The binder covered a mostly helical surface of a copper chaperone from Leptospira stimsonii. One helix offered basic side chains, another offered a glutamate beside a cysteine, and loops and a strand bordered the patch.

Target sequence: MLEFQVENLSCGSCANVISRAIKTIDPNVQVSVDVASQIVRVESGRSGKELANLIEECGYPVSKSAVV

Starting antibody Fv: VH: EVQLVESGGALVQPGRSLRLSCAASGFTYGPYILHWVRQAPGKGLEWVSGIDSVSGDKGYADSVKGRFTISRDNAKNSLYLQVNSLRAEDTALYYCVKQPYYGGSSSDYDEDHNYWGQGTLVTVSS VL: DIVMTQFPLSLPVTPGEPASISCRSSQSLGGKPLRIVVDWYLQKPGQSPQLLIYLNSRRASGVPDRFSGSGSGTDFTLKISRVEAEDVGVYYCMQSNDPTTFGQGTRLEIK

A model of the two together, with the target as the first chain:
């Protein structure tokens, strides 16, 4: 489980945008978004760097990441 | 089975209002996004409005902001579009669309299905 | 808003021949490119649109394998390896970043 602290999560639909993008490279990924805490959680075998870059390409800057 | 049935389209004069409805059935689990998409006669598809079933967030195309209001009634499993201050350029067949939600943590989602109704026709003519 | 530009807009094809339709997204305001995820639809004459390809490249259930989608970033392609008469209609690309937008459509016709 990877956690990403992000910016600009203003809505619940952001989870769908991020999820669609990640699923283009990992079709079985589980993604959840907590707008209140500005956290994206991803269950994936992909690297944290690759996922962070992808999340940023969706328009959500990533300030830190952690394995949890 | 998912079914979407639109209603409420009519022939009206410019400046009038209508309420479009979409009765939905066959989906009782998981989040989804509901849209209104319109198609003017002989023209392409134009997104009008959407509502996220989880967050309740609403979006509008610039051409309809301030005039159209999307809403839904979970108890009736229905989607609505209040269309005010109608103009000739609003003449179109209005589709109700269900888009599957590709994220989330614990729901059984139909990731490859996107459902469209038959459309309801709005004609704005003086 | 993200503008989706399709070409060609009109595509006459001989049955049995391949066809290719392109879709390109605009950059976002501020000059920063956004990653776009595209779905493809076919609207057959007199029908509602139907999903062909989702998540750039995945075929929807029941869609023949002669349809394929590819692309990433801002450039996307729908290919039909051998066009059949039942493929006639208007093809649309769509992206769902806020707001949702469609391409102008590509009319595929048998010549």
């Amino acid at each position: 489980m990877l956690e990403f602290q992000v910016e600009n999560l203003s809505c619940g639909s952001c989870a769908n945008v991020i999820s669609r993008a990640i699923k283009t490279i990992d079709p079985n990924v589980q993604v959840s978004v907590d707008v209140a805490s500005q956290i994206v959680r991803v269950e994936s075998g992909r690297s944290g760097k690759e996922l962070a870059n992808l999340i940023e390409e969706c328009g959500y800057p990533v300030s830190k990441s952690a394995v949890v | 089975e998912v079914q979407l049935v639109e209603s409420g389209g009519a022939l009206v004069q410019p400046g009038r209002s209508l309420r479009l409805s979409c009765a939905a059935s066959g989906f009782t689990y998981g989040p989804y996004i509901l849209h209104w998409v319109r198609q003017a006669p002989g023209k392409g598809l134009e997104w009008v409005s959407g509502i996220d079933s989880v967050s309740g967030d609403k979006g509008y195309a610039d051409s309809v902001k301030g005039r159209f209001t999307i809403s839904r009634d979970n108890a009736k499993n229905s989607l609505y579009l209040q269309v005010n201050s109608l103009r000739a350029e609003d003449t179109a067949l209005y589709y109700c669309v269900k888009q599957p939600y590709y994220g989330g943590s614990s729901s059984d989602y139909d990731e490859d299905h996107n459902y469209w109704g038959q459309g309801t026709l709005v004609t704005v003519s003086s | 808003d993200i503008v989706m530009t399709q070409f060609p807009l009109s595509l006459p094809v001989t049955p049995g021949e391949p066809a290719s339709i392109s879709c390109r997204s605009s950059q976002s305001l501020g000059g920063k490119p956004l990653r776009i995820v595209v779905d493809w639809y076919l609207q057959k004459p007199g029908q509602s649109p139907q999903l062909l390809i989702y998540l750039n490249s995945r075929r929807a259930s029941g869609v023949p394998d002669r349809f394929s989608g590819s692309g990433s970033g801002t450039d996307f392609t729908l290919k039909i390896s051998r066009v059949e008469a039942e493929d006639v209609g208007v093809y649309y690309c769509m992206q769902s970043n806020d707001p949702t937008t469609f391409g102008q459509g590509t009319r595929l016709e048998i010549k």

All structures and binding outcomes here were predicted, with no affinity measurements behind them. Numbering runs sequentially along each chain rather than by an antibody scheme. Mutations are always in the binder, and other residues without a chain label belong to the target. Each mutant was built on and compared with the template, the best design so far.

## Mutant 1

In heavy-chain Y102S + G104M, both mutations lay in CDR-H3. The tyrosine had rested against R20 and K23, its backbone hydrogen-bonded to N16, while the glycine had grazed V31. Predicted binding was essentially unchanged, and the starting design remained the template.

The serine hydrogen-bonded to K23 and, through its backbone, to S19. The methionine found no stable partner, and light-chain V37 lost its backbone bond to R20. New polar contacts may have offset the missing ring.

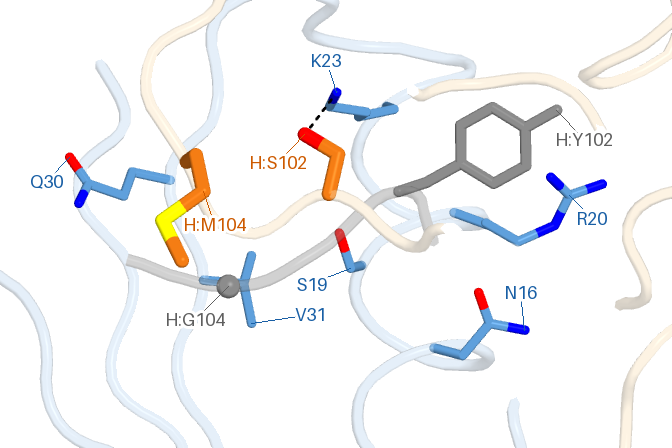
Heavy-chain Y102S + G104M near S19, R20, K23 and V31, with old side chains gray, new ones orange and target residues blue. Each close-up shows one of several predicted models, with close polar atoms joined by dashes; the text follows the consensus of the predictions, so the two can differ.

## Mutant 2

Heavy-chain Y101V + light-chain R58E replaced a CDR-H3 tyrosine lying against N16 and a CDR-L2 arginine that touched P27 and hydrogen-bonded to the K23 backbone. The mutant was a poorer predicted binder.

Valine still reached N16, but glutamate made no lasting contact. It cannot donate a hydrogen bond to a backbone carbonyl, which may explain part of the decline.

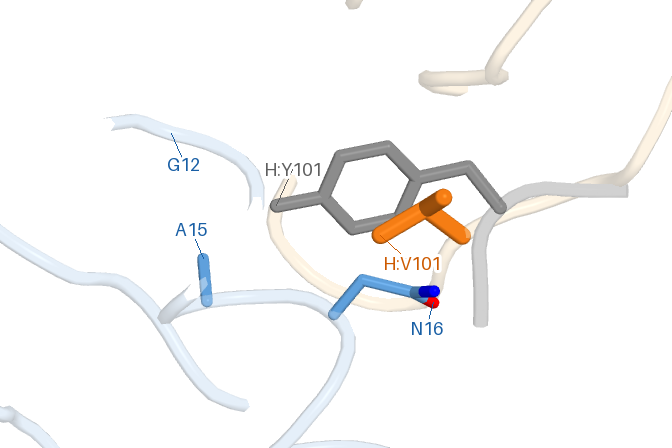
Heavy-chain Y101V beside G12, A15 and N16.

## Mutant 3

Heavy-chain Q99T + light-chain S96N altered CDR-H3 and CDR-L3. The glutamine had only brushed N16 and R20, and the serine V17 and R20. The pair was predicted to improve binding and became the template.

The asparagine lay against R20 and hydrogen-bonded to it. The threonine had no steady partner, and heavy-chain I33 lost contact with N16. An amide reaches farther than a serine hydroxyl and can accept a bond from arginine, a plausible source of the gain, although neither mutation was tested alone.

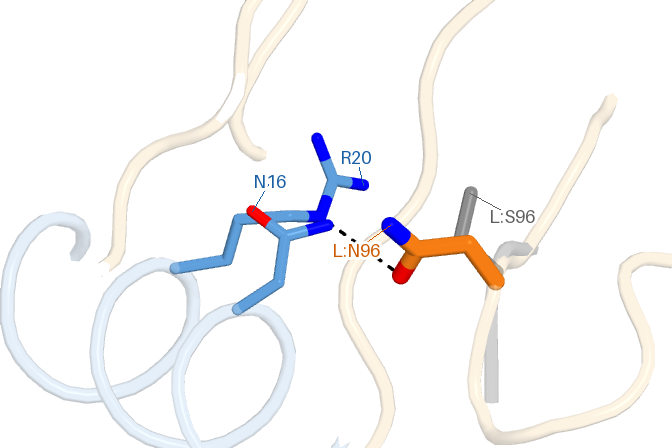
Light-chain S96N beside N16 and R20.

## Mutant 4

Light-chain L34V + N56R shortened a CDR-L1 leucine that touched C58 and enlarged a CDR-L2 asparagine that skimmed T24. This was predicted to impair binding severely.

No reliable pose emerged, so new contacts could not be read. Shorter reach toward C58 or added positive charge near the basic helix may have contributed.

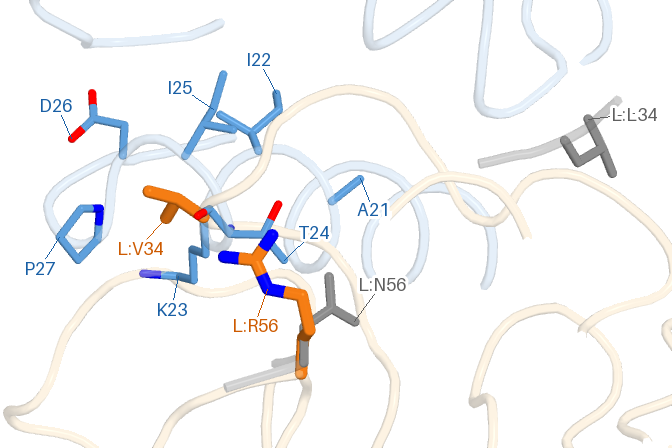
Light-chain L34V + N56R overlaid on the template's pose, near K23, T24 and P27.

## Mutant 5

Heavy-chain G104N + light-chain P33V changed two marginal contacts, the CDR-H3 glycine near V31 and a CDR-L1 proline near E57. The result was a better predicted binder, and both mutations joined the template.

The asparagine paired backbone to backbone with V31, rested on S32 and hydrogen-bonded to the backbone of target V33. The new valine settled against C58, while light-chain L34 shifted from C58 to E57, forming a backbone bond there. Light-chain N97 gained a bond to the C58 backbone, and light-chain V37 lost its bond to R20. Engaging the strand, reseating CDR-L1, or both could explain the gain.

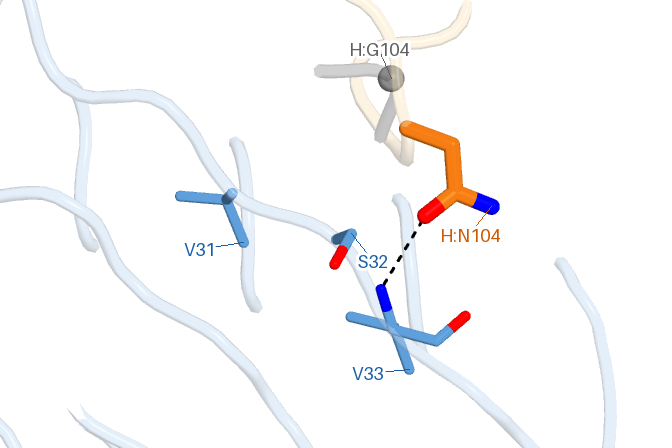
Heavy-chain G104N alongside target V31, S32 and V33.

## Mutant 6

Light-chain L34T + R35G replaced CDR-L1 neighbors whose backbones bonded to that of E57. The arginine had also formed a salt bridge with E57 and leaned on L54. The mutant was a far poorer predicted binder.

It could not be placed with confidence. Glycine removed the charge facing E57 and probably loosened the loop, though the threonine's share was unknown.

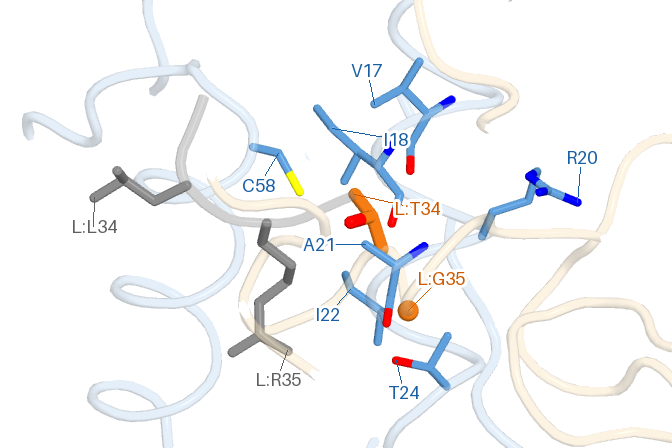
Light-chain L34T + R35G overlaid on the template's pose, near R20, A21, T24 and C58.

## Mutant 7

In light-chain D39R + R58A, the CDR-L1 aspartate had formed a salt bridge with R20, and the CDR-L2 arginine had held K23 and P27. Together the mutations were predicted to impair binding greatly.

The complex had no dependable geometry. A positive charge facing R20 would likely repel it, and alanine could not supply the side-chain bond to the K23 backbone.

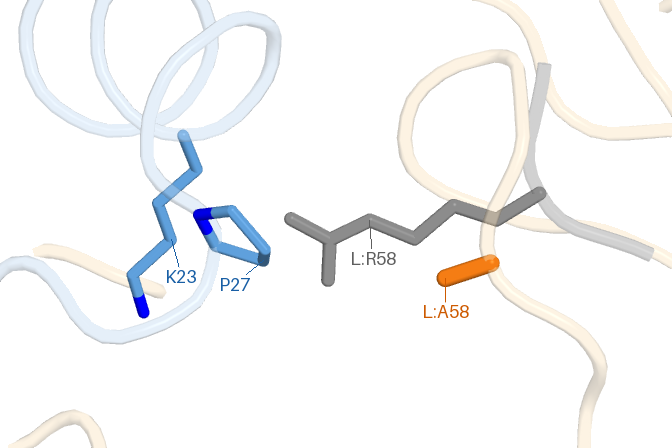
Light-chain R58A with K23 and P27.

## Mutant 8

Heavy-chain G103F + light-chain R58G put a ring on a CDR-H3 glycine lying close to A15, N16, S19 and V31, and removed the arginine contacting K23 and P27. A much poorer predicted binder resulted.

Its placement was uncertain. Phenylalanine may have crowded the space between helix and strand while the light chain lost an anchor.

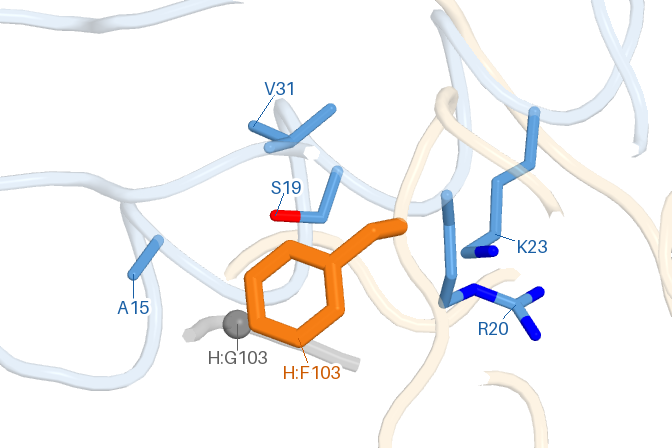
Heavy-chain G103F overlaid on the template's pose, near A15, S19 and V31.

## Mutant 9

Light-chain V33G + D39E removed the valine side chain against C58 and lengthened the acid paired with R20. These CDR-L1 mutations were predicted to impair binding sharply.

No trustworthy pose was found. Preserving the negative charge was not enough in this pairing, perhaps because the salt bridge needed aspartate's length or the loop needed valine's support.

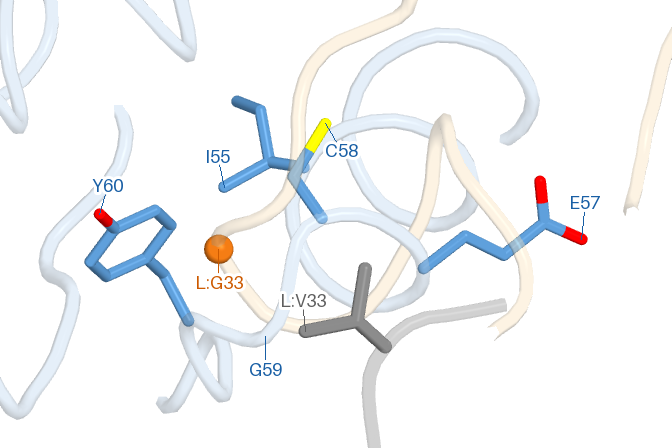
Light-chain V33G overlaid on the template's pose, near E57, C58 and G59.

## Mutant 10

Light-chain V33H + D98L exchanged the same valine on C58 and a CDR-L3 aspartate at the fringe of S13 and V17. This mutant was a far poorer predicted binder.

Its contacts remained unresolved. The larger, more polar histidine may have fitted badly against C58, but the leucine could also have been responsible.

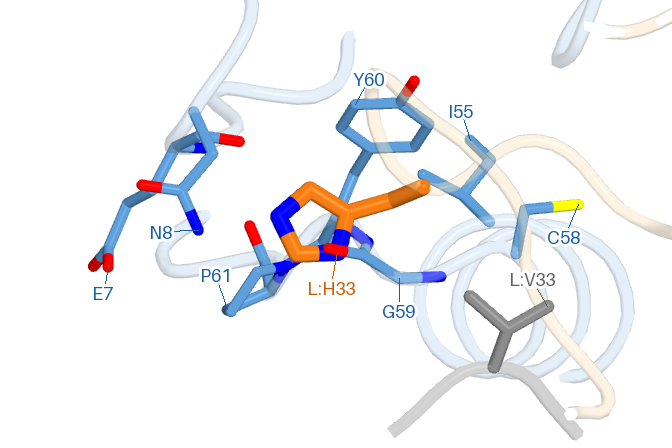
Light-chain V33H overlaid on the template's pose, near C58, G59 and Y60.

## Mutant 11

Light-chain N56Y + N97E replaced the CDR-L2 asparagine near T24 and a CDR-L3 asparagine that touched V17 and bonded to the C58 backbone. The combination was predicted to impair binding heavily.

The binder took no well-defined position. Glutamate lacks the amide's hydrogen-bond donor, and tyrosine may have been too bulky beside T24.

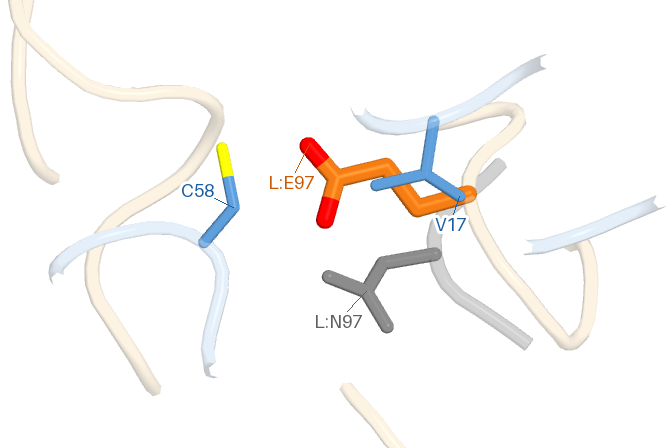
Light-chain N97E overlaid on the template's pose, near V17 and C58.

## Mutant 12

Heavy-chain Y102N + S105Y changed the CDR-H3 tyrosine contacting N16, R20 and K23, and a serine that grazed V31. It was a much poorer predicted binder than the template.

The asparagine's backbone bonded to N16 and S19, but packing against R20 and K23 vanished, and the new tyrosine gained no stable contact. Light-chain V33 and L34 also let go of C58 and E57, suggesting that the disturbance spread across the interface.

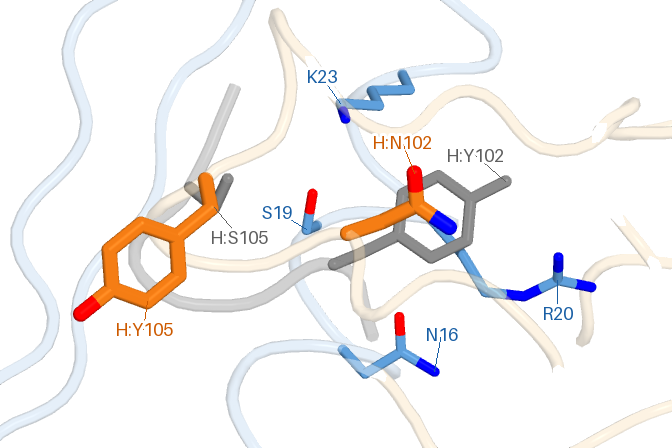
Heavy-chain Y102N + S105Y with N16, S19, R20 and K23.

## Mutant 13

Heavy-chain Y102E + light-chain R58N replaced the tyrosine lying over R20 and K23 and the arginine holding K23 and P27. These mutations were predicted to impair binding severely.

The glutamate formed a salt bridge with K23, touched R20 and made backbone bonds to N16 and S19. However, heavy-chain E111 lost its own bridge to K23, the asparagine found no partner, and CDR-L1 lost contacts with E57 and C58. The new salt bridge apparently just displaced an existing one.

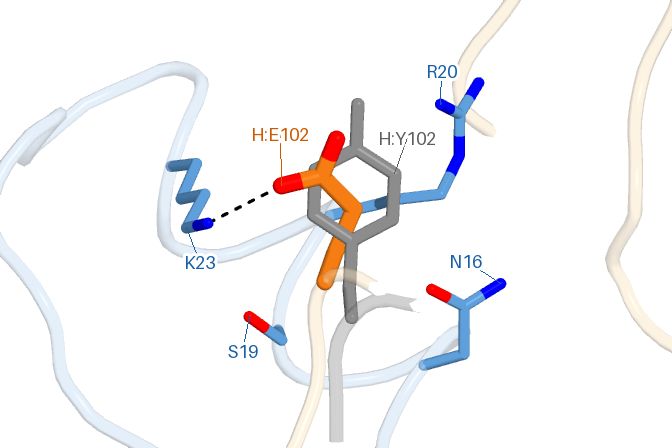
Heavy-chain Y102E with N16, S19, R20 and K23.

## Mutant 14

In heavy-chain Y101T + light-chain N96W, the template's tyrosine had touched G12 and N16 and bonded to the G12 backbone, while its asparagine had bonded to R20. The mutant was a poorer predicted binder.

Threonine kept only the N16 contact, and tryptophan engaged nothing consistently. Heavy-chain E111 and light-chain R58 lost their bonds to K23, as did light-chain N97 to C58. Both replacements probably had the wrong size to sustain this polar network.

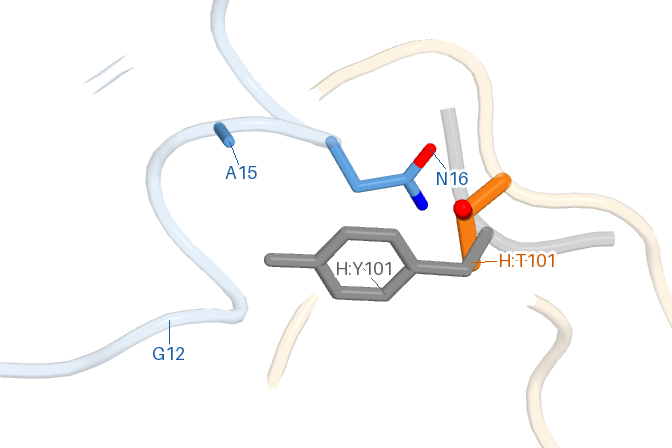
Heavy-chain Y101T beside G12, A15 and N16.

## Mutant 15

Heavy-chain S55R + light-chain L55F enlarged a CDR-H2 serine skimming G12 and a CDR-L2 leucine resting on R20. The pair was predicted to impair binding greatly.

The arginine merely brushed C11, G12 and V35. Phenylalanine contacted R20 and K23, and heavy-chain D57 gained packing against G12, but light-chain V33 and L34 released C58 and E57. The added bulk may have tilted the binder away from that helix.

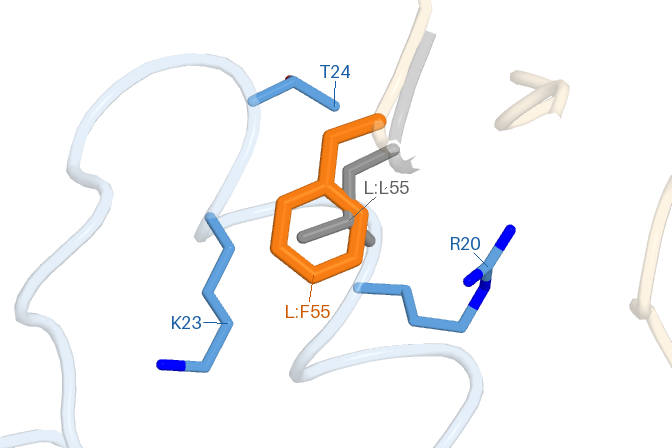
Light-chain L55F beside R20, K23 and T24.

## Mutant 16

Light-chain L55G + N96L altered the leucine lying against R20 and the asparagine hydrogen-bonded to it. This gave a far poorer predicted binder.

No convincing complex was modelled. Removing a nonpolar wall and a hydrogen-bond acceptor together probably dismantled the site that received R20.

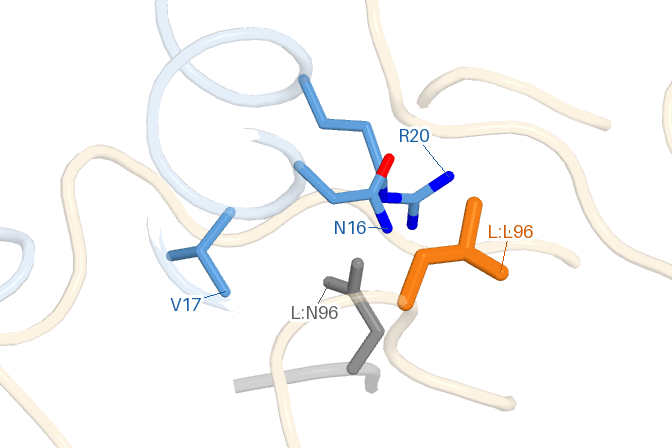
Light-chain N96L overlaid on the template's pose, near N16, V17 and R20.

## Mutant 17

Heavy-chain G103F + N104T changed the glycine near A15, N16, S19 and V31, and the asparagine bound along the target strand. The mutations were predicted to impair binding strongly.

The pose was too uncertain to interpret. Both mutants carrying this phenylalanine fared badly, consistent with crowding, although threonine might also have failed to reach the backbone of target V33.

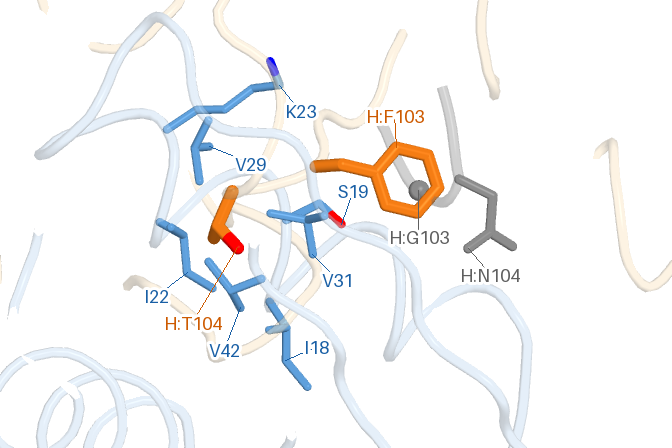
Heavy-chain G103F + N104T overlaid on the template's pose, near S19, I22, K23 and V31.

## Mutant 18

Light-chain N56L + D98N replaced the asparagine that skimmed T24 and the aspartate that skimmed S13 and V17. The mutant was a much poorer predicted binder.

It had no reliable pose, and the faint original contacts did not explain so large a loss.

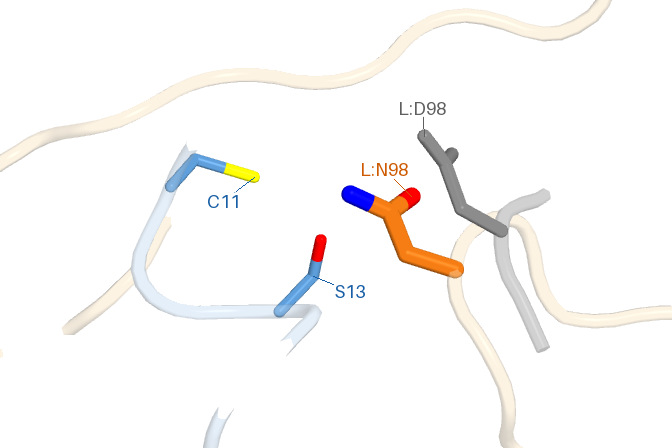
Light-chain D98N overlaid on the template's pose, near C11 and S13.

## The design and its target

The best design was mutant 5, carrying heavy-chain Q99T + G104N and light-chain P33V + S96N. It was a far better predicted binder than the starting Fv, with an interface modelled at moderate confidence.

Final sequences: VH: EVQLVESGGALVQPGRSLRLSCAASGFTYGPYILHWVRQAPGKGLEWVSGIDSVSGDKGYADSVKGRFTISRDNAKNSLYLQVNSLRAEDTALYYCVKTPYYGNSSSDYDEDHNYWGQGTLVTVSS VL: DIVMTQFPLSLPVTPGEPASISCRSSQSLGGKVLRIVVDWYLQKPGQSPQLLIYLNSRRASGVPDRFSGSGSGTDFTLKISRVEAEDVGVYYCMQNNDPTTFGQGTRLEIK

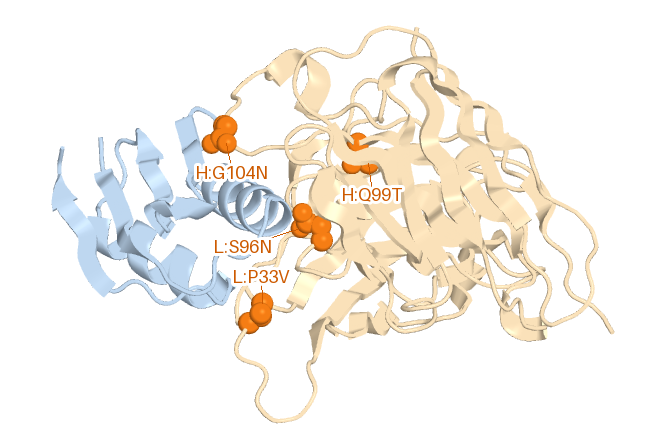
The whole final complex, with the target pale blue, the binder pale orange and side chains differing from the start as orange spheres.

Because mutations came in pairs, preferences at single positions remained inferences. On the basic helix, the predictions favored surrounding R20 with an aspartate, a neutral amide and aliphatic side chains, supplied by light-chain D39, N96, V37 and L55. K23 was met by an acid, heavy-chain E111, and its backbone by a long hydrogen-bond donor, light-chain R58. Heavy-chain Y102 covered both basic residues, although serine was tolerated there in one pairing.

Around E57 and C58, the predictions favored aliphatic light-chain V33 and L34, positively charged light-chain R35 and the amide of light-chain N97. On the other flank, they favored the long, hydrogen-bonding heavy-chain Y101 at G12 and N16, tiny heavy-chain G103, and the amide of heavy-chain N104 along the strand.

They disfavored pairs that reversed or removed interface charges, stripped anchoring side chains down to glycine, or added bulk beside the basic helix. Even lightly touching light-chain N56 and D98 appeared best left alone, and a new local contact brought no predicted benefit when the hold on E57 and C58 was lost with it.